Nanobody variants against a polysaccharide export outer membrane protein

Target, from Rhodobacterales (possibly one domain of the protein): MLKNIFTFLTAFFALNVLIASNAMAQNGYKIRAGDTLNIEVVEDANLNRSVLVLPDGSISFPFADGVRAAGLTTSQVAAKLADTMAPNFTTTPNVYVSVGQVAVRQATGPIVPATDDIYVSGEINNPGKLAGSRGITVLQAIAQGGGLTRFAATKRIQVRRGNKIYGYNYETNAGNIRLQKGDVIIVPQRKLFE

Starting nanobody: QVQLQESGGGLVQPGGSLRLSCAASGFTIRGYIMSWVRQAPGEGREWVSSINSRTGRTWYADSVKGRFTIARDNVKNTLYLLMDSLKSDDTAVYYCAKGSGFRWSDGGLYWGQGTQVTVSS

The predicted pose of the binder on its target:
Amino acid sequence: MLKNIFTFLTAFFALNVLIASNAMAQNGYKIRAGDTLNIEVVEDANLNRSVLVLPDGSISFPFADGVRAAGLTTSQVAAKLADTMAPNFTTTPNVYVSVGQVAVRQATGPIVPATDDIYVSGEINNPGKLAGSRGITVLQAIAQGGGLTRFAATKRIQVRRGNKIYGYNYETNAGNIRLQKGDVIIVPQRKLFE
Amino acid sequence: QVQLQESGGGLVQPGGSLRLSCAASGFTIRGYIMSWVRQAPGEGREWVSSINSRTGRTWYADSVKGRFTIARDNVKNTLYLLMDSLKSDDTAVYYCAKGSGFRWSDGGLYWGQGTQVTVSS
């Protein structure tokens, strides 16, 4: 299924790039928290995905968890991703980044997530906002996000709640707490040769 | 046929130094990102360091940063790992490695027999 979607995703990606390539994105736009980035790896289309720029300005991407994107251009993010990912590859990957959705402008500061929202990021098949999902468990949130990717560090999943971090182990279900509004689940990637 | 031959391991006291070598044949290392990987008894494999052999760009695991240096000699077709300030936790068999596809997981790995590094107090 994922391997057969490449042709359709290429077509939808081209359409979405046309929509997302409005004047704001093409004029040296600096990425902000809350933006969505479309990331394409030429050599492995299975890595192609949209990622949310987290409130701290970082993104989570396979082989490149925690890369700072806020304040950078799309080309600068692409270069950082390629460099960070490179040890997982036999040659340096060719990475392209475009802005998919620009965050709604509110103030000069970062946007705090809505009170009822749960966020899932990282090695999950459908990362993003899980509106109206308050009160579900970590496992249920992962399921609603389409499940873990094959690159997930299943034993080191994080639930970030304010300035606290709770661990979740998908293999044992240890730490399967109930989520509260504003919680962010981060699914890290496995370490190289893990 | 792709072959990798590690050498230079041995027994060393904590704080000591070793230089590992990996002689490659059957391919030219210049075209690849080459890696050192280690495996302690009863443990999984742990990535140590990588180098882009063409450009010289290097990467290190956090556990070895500042202590280990990866290098290559494209003329000799040889990869090196200079290990300083060795600790008992560095005791492992060290392998140099090349992936067979675009990603390390796609088509298997080529690696040699390994060279044993033992750090004992």
């Amino acid at each position: 299924m994922l391997k057969n979607i490449f042709t359709f995703l290429t077509a939808f990606f081209a359409l979405n790039v046309l929509i997302a390539s409005n004047a704001m994105a093409q004029n040296g736009y600096k990425i902000r928290a809350g933006d969505t980035l479309n990331i394409e790896v030429v050599e492995d289309a299975n890595l192609n995905r949209s990622v949310l720029v987290l409130p701290d300005g970082s993104i989570s991407f396979p082989f490149a968890d925690g890369v700072r994107a806020a304040g950078l251009t799309t080309s600068q993010v692409a270069a950082k991703l390629a460099d960070t990912m490179a040890p997982n590859f036999t040659t340096t990957p060719n990475v392209y980044v475009s802005v998919g959705q620009v965050a709604v402008r509110q103030a000069t500061g970062p946007i705090v997530p809505a009170t009822d929202d749960i966020y899932v990021s990282g090695e999950i098949n459908n990362p993003g906002k899980l509106a109206g999902s308050r009160g579900i468990t970590v496992l249920q949130a992962i399921a609603q996000g389409g499940g873990l990717t094959r690159f997930a560090a299943t034993k080191r999943i994080q639930v970030r709640r304010g300035n606290k971090i709770y661990g979740y182990n998908y293999e044992t279900n240890a730490g399967n707490i109930r989520l509260q509004k504003g919680d962010v689940i981060i699914v890290p990637q496995r370490k190289l040769f893990e | 046929q792709v072959q990798l031959q590690e050498s230079g391991g041995g027994l060393v006291q904590p704080g000591g130094s070793l230089r590992l070598s990996c002689a490659a044949s059957g391919f030219t290392i210049r075209g690849y990102i080459m890696s050192w990987v280690r495996q302690a008894p009863g443990e999984g494999r742990e990535w140590v360091s990588s180098i882009n052999s063409r450009t010289g760009r290097t990467w290190y695991a956090d556990s070895v940063k500042g202590r280990f240096t990866i290098a290559r000699d494209n003329v000799k077709n040889t990869l090196y790992l200079l290990m300083d300030s060795l600790k008992s936790d560095d005791t492992a068999v060290y392998y140099c490695a090349k992936g067979s596809g675009f990603r390390w997981s796609d088509g298997g790995l080529y690696w040699g027999q390994g060279t044993q590094v033992t750090v004992s107090s």

The site centres on target Asp83 to Thr92, a stretch running from helix into loop. Target Phe63, Phe151, Leu192 and Phe193 add nonpolar surface, and Glu43, Asp44 and Arg150 add charge. The binder meets them with all three CDRs and part of its framework. Numbering is sequential along each chain.

All structures and binding effects here are computed, not measured, and may be mistaken. Every swap is made in the binder, on the best design so far, called the template.

The first step is W59F in CDR2. Trp59 lies against target Asp83, Ala86 and Pro87 and hydrogen-bonds to the Asp83 backbone. Computed against the template, the swap is negative for binding. The variant has no reliable pose. Phenylalanine lacks the indole NH, so the missing hydrogen bond is a likely cost.

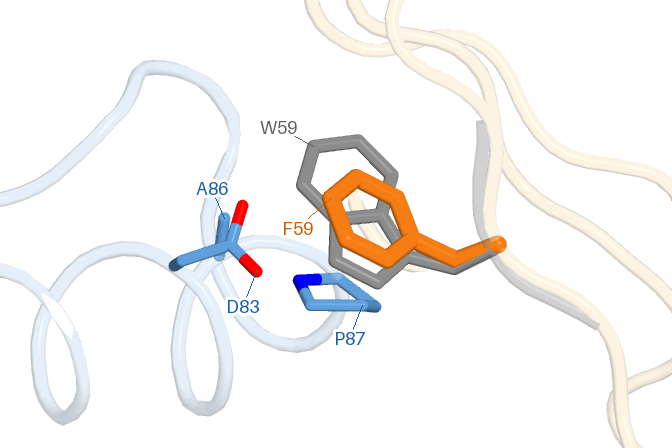
W59F beside target Asp83, Ala86 and Pro87, with the old side chain gray, the new one orange and the target blue. Throughout, dashed lines are the polar contacts of just the one model drawn; only those that persist from model to model count as bonds in the text.

R57H/R103I replaces two arginines. Arg57 forms a salt bridge with target Asp83, while Arg103 pairs with target Asp44 and touches Phe63, Phe89 and Phe151. The prediction reads as probably a worse binder. Its placement is uncertain. Giving up both salt bridges may be responsible, but this step cannot separate the swaps.

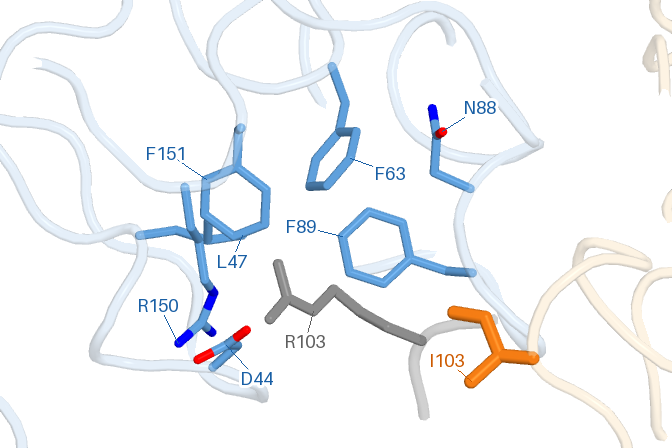
R103I among target Asp44, Phe63, Phe89 and Phe151.

G99I adds a side chain in CDR3, where Gly99 only grazes target Thr90. Modelling places it far above the template, and it is carried forward. Ile99 rests on target Asn88, Phe89 and Thr90, probably filling space that glycine leaves empty. That seems to outweigh two side effects: binder Phe102 loses contact with target Phe89, and binder Asp106 comes near the like charge of target Asp44.

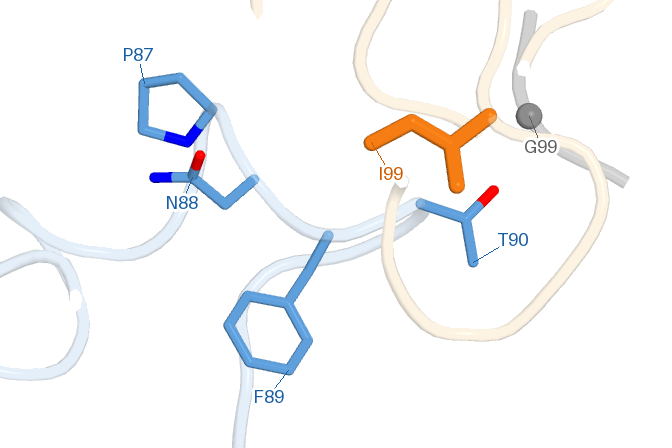
G99I beside target Asn88, Phe89 and Thr90.

I99E exchanges that isoleucine, on target Asn88, Phe89 and Thr90, for an acid. Judged against the template, the predicted hold is far looser. No dependable pose emerges. A carboxylate here would probably have to shed water with no positive partner to compensate.

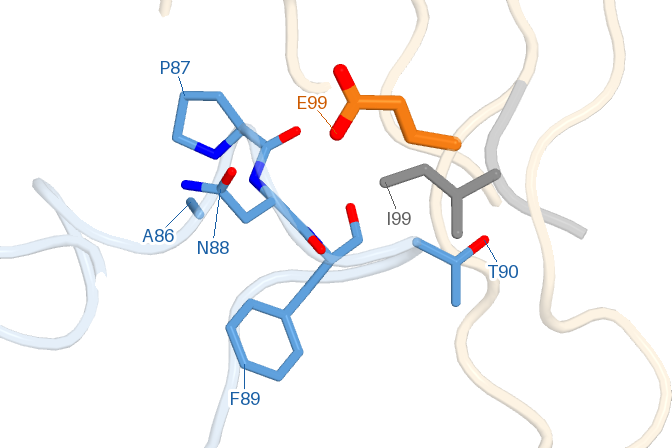
I99E beside target Asn88, Phe89 and Thr90.

F102V/R103I changes two CDR3 neighbours. Phe102 shares a backbone hydrogen bond with target Thr90, and Arg103 bridges to target Asp44 while leaning on Phe63 and Phe89. With both swaps in place, the binder is predicted to outperform the template and replaces it. Val102 keeps the backbone bond and touches target Glu43 and Phe89. Ile103 gives up the salt bridge but stays on both aromatic rings. Binder Ser35 and Ile99 now reach target Phe193, while binder Trp59 stops packing against target Asp83. Compact branched side chains may fit this aromatic patch better, though neither swap can be credited alone.

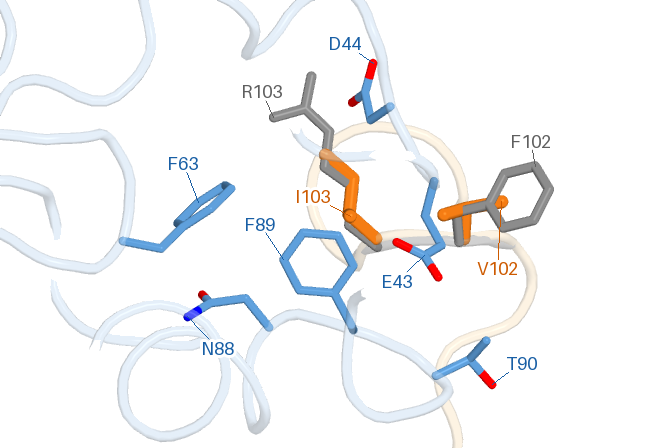
F102V/R103I among target Glu43, Asp44, Phe63, Phe89 and Thr90.

Next is S105G/L109D. Ser105 touches target Phe151, and Leu109 touches target Phe193. The computed effect on binding, relative to the template, is strongly negative. Neither new residue keeps a steady contact. Binder Arg45 and Trp111 meet target Phe193 as binder Ser35 leaves it, and binder Trp104 loses a hydrogen bond to target Asn88. Lost packing and a charge near an aromatic surface could both contribute.

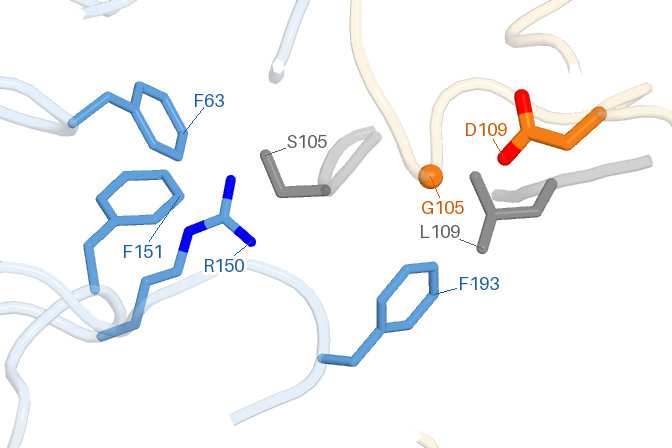
S105G/L109D with target Phe151 and Phe193.

I33A/I99R alters two isoleucines. Ile33, in CDR1, contacts target Ala86 and Thr91 and pairs backbones with Thr90. Ile99 sits against target Asn88, Phe89, Thr90 and Phe193. This is probably a much worse binder, by prediction. With no trustworthy pose, the reason is a guess: alanine may leave a gap, and arginine may bury a bulky charge.

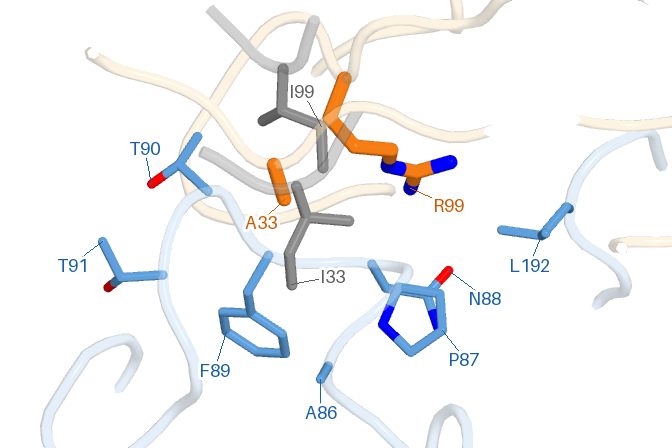
I33A/I99R along target Ala86 to Thr91.

I33V/W104I shortens the same Ile33 and replaces Trp104, which hydrogen-bonds to target Asn88 and lies against it, Leu192 and Phe193. The calculation puts the pair far below the template. The new contacts are unresolved, but both side chains are smaller and presumably cover less of the target.

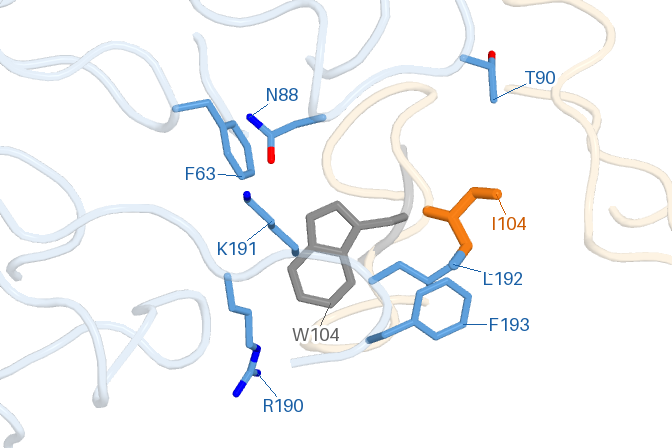
W104I near target Asn88, Leu192 and Phe193.

W104G, on its own, removes the ring that meets target Asn88, Leu192 and Phe193. The modelled grip is much looser than the template's. Gly104 makes only a backbone hydrogen bond to target Arg150. Binder Val102 also loses its contact with target Glu43 and its bond to Thr90, suggesting that the tryptophan both supplies packing and holds CDR3 in register.

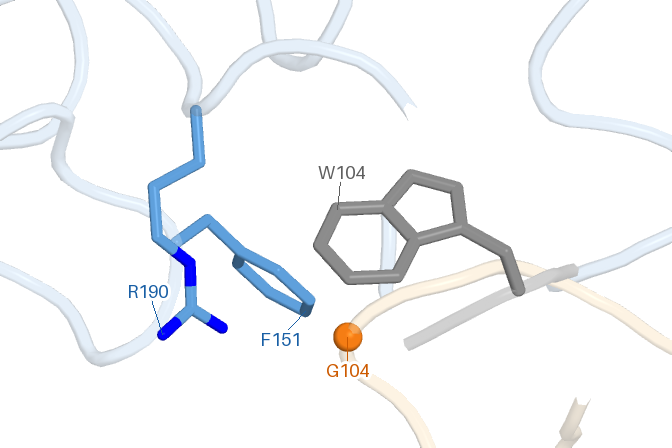
W104G with target Phe151 and Arg190.

S50V changes a CDR2 serine that sits against target Pro87. With valine in place, the binder is expected to fall far short of the template. It cannot be placed with confidence. The space beside the proline may be too tight for a branched side chain.

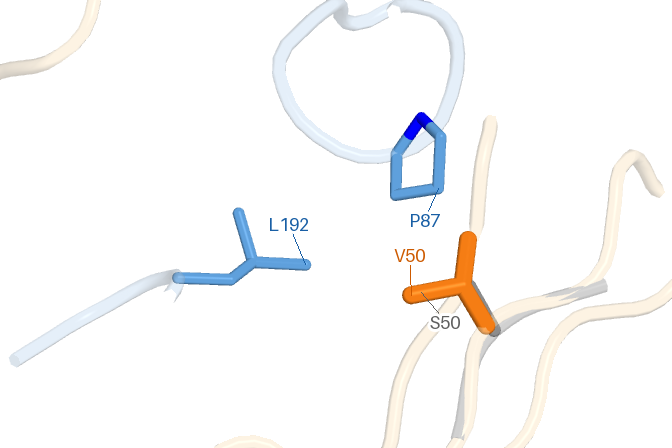
S50V near target Pro87 and Leu192.

I33L moves the branch point of the side chain touching target Ala86 and Thr91. Compared with the template, it computes as strongly negative for binding. No reliable contacts are available to explain this. Since size and polarity barely change, shape probably matters, perhaps in supporting the backbone bond to target Thr90.

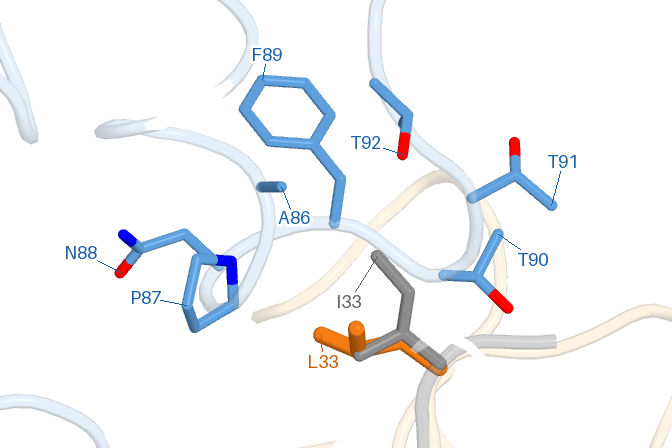
I33L beside target Ala86, Thr90 and Thr91.

V102N puts an amide where valine touches target Glu43 and Phe89. The forecast is a much poorer binder. Asn102 keeps the backbone bond to target Thr90 but loses both packing contacts. Binder Trp104 also leaves target Phe193, and binder Asp106 loses its salt bridge to target Arg150. A polar group seems to seat this loop less well.

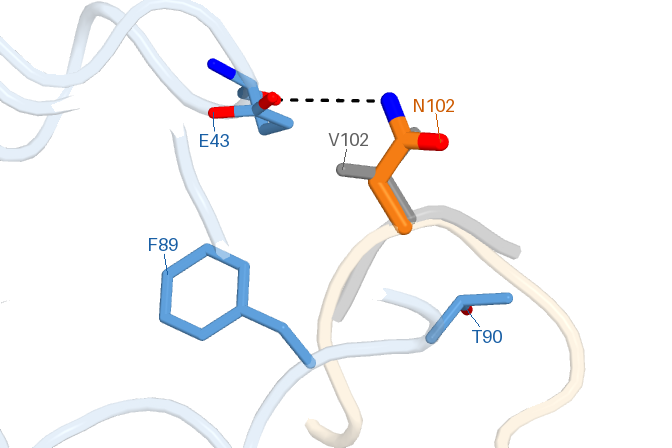
V102N beside target Glu43, Phe89 and Thr90.

S50Y/S105F turns two serines aromatic: Ser50 on target Pro87, and Ser105 on target Phe151. Modelling ranks the variant far beneath the template. Its pose is unsettled, and either ring could crowd a spot suited to a small residue.

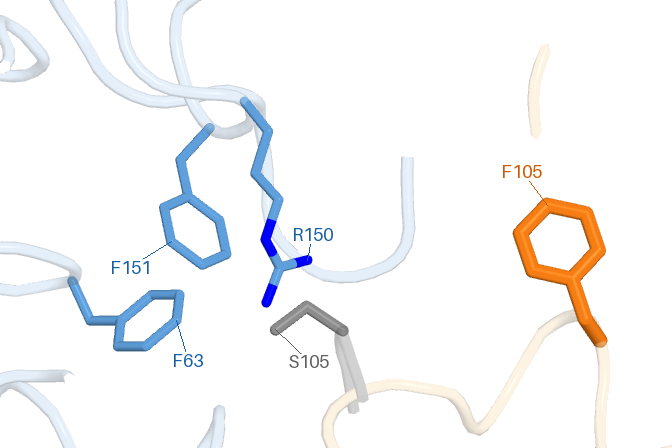
S105F near target Phe63, Arg150 and Phe151.

S105G now appears alone, removing the side chain that touches target Phe151. Against the template, its predicted hold is far weaker, so this swap is costly even without L109D. There is no clear pose. Glycine may both forfeit the contact and make CDR3 too flexible.

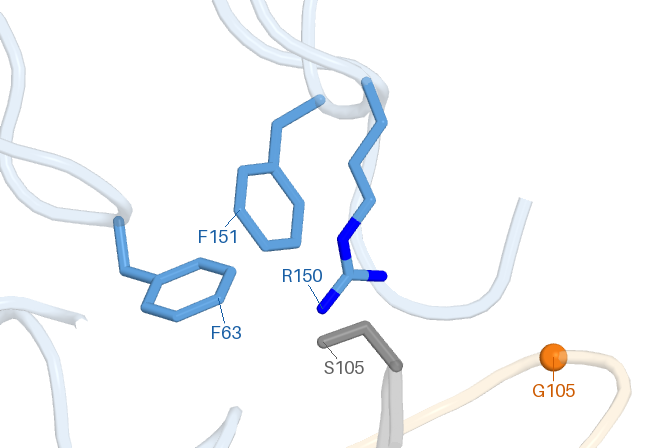
S105G near target Phe63, Arg150 and Phe151.

I99E/W104D places acids at two positions that both touch target Asn88 and Phe193. So changed, the binder is predicted to underperform the template by a wide margin. No convincing complex results. Replacing nonpolar packing with charge is the likely cause, in line with earlier swaps at both positions.

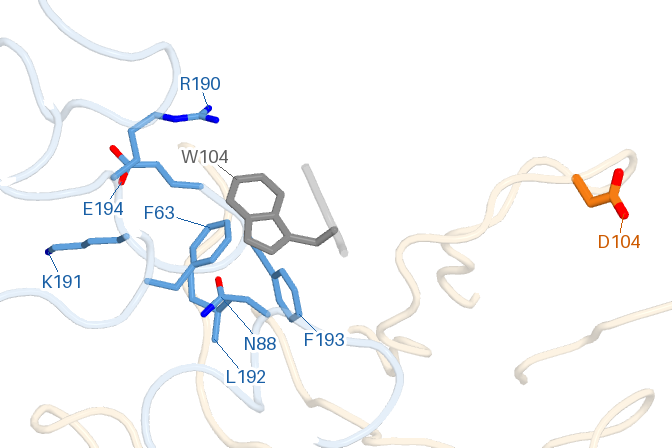
W104D near target Asn88, Leu192 and Phe193.

R57E reverses the charge of the arginine paired with target Asp83. The computed result is heavily negative for binding versus the template. The geometry is uncertain, but attraction to the aspartate plausibly turns into repulsion.

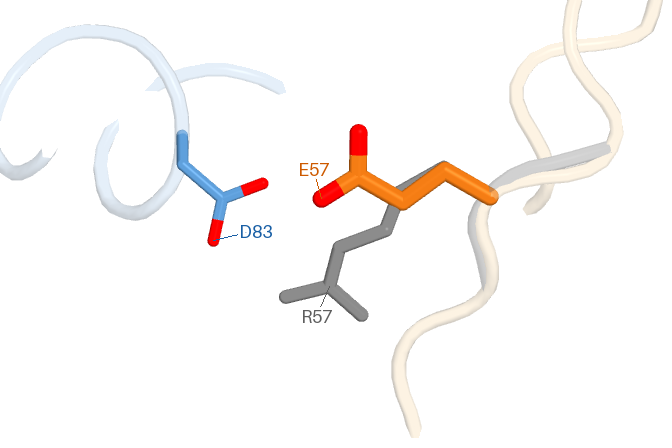
R57E with target Asp83.

N52L/W104H replaces Asn52, which hydrogen-bonds to target Thr92, and Trp104, which covers target Asn88, Leu192 and Phe193. The prediction marks it as probably a far worse binder. It has no dependable pose. Leucine's side chain cannot hydrogen-bond and histidine offers a smaller, more polar ring, so either may contribute.

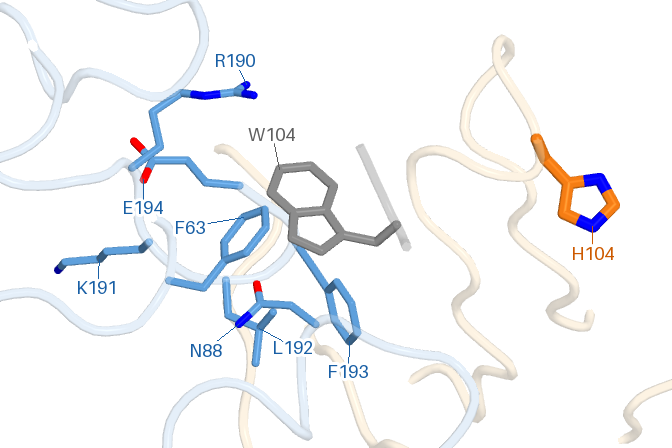
W104H near target Asn88, Leu192 and Phe193.

The best design overall carries G99I/F102V/R103I. It is predicted to bind far better than the start, with moderate confidence in its modelled interface.

Final nanobody: QVQLQESGGGLVQPGGSLRLSCAASGFTIRGYIMSWVRQAPGEGREWVSSINSRTGRTWYADSVKGRFTIARDNVKNTLYLLMDSLKSDDTAVYYCAKISGVIWSDGGLYWGQGTQVTVSS

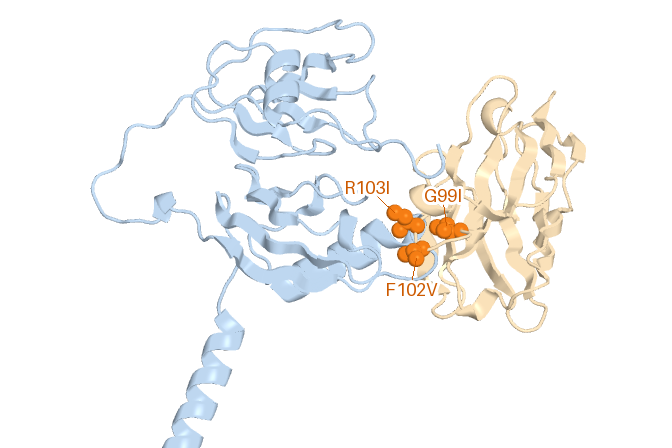
The whole final complex, with the target pale blue, the binder pale orange and the side chains that differ from the start as orange spheres.

The predictions favor a binder that pairs backbones with target Asn88 and Thr90 and surrounds those bonds with well-fitted nonpolar side chains. In CDR3, that means isoleucine at 99, valine at 102 together with isoleucine at 103 over target Phe89 and Phe63, and tryptophan at 104 against target Leu192 and Phe193. In CDR1, position 33 prefers isoleucine even to leucine. Binder Arg57 and Trp59 supply a positive charge and a hydrogen-bond donor for target Asp83, while small serines at binder positions 50 and 105 suit target Pro87 and Phe151.

On the binder side, the predictions argue against charge at 99, an acid at 57, a polar amide at 102, added bulk at 50, glycine at 105, and shrinking the tryptophan at 59 or 104.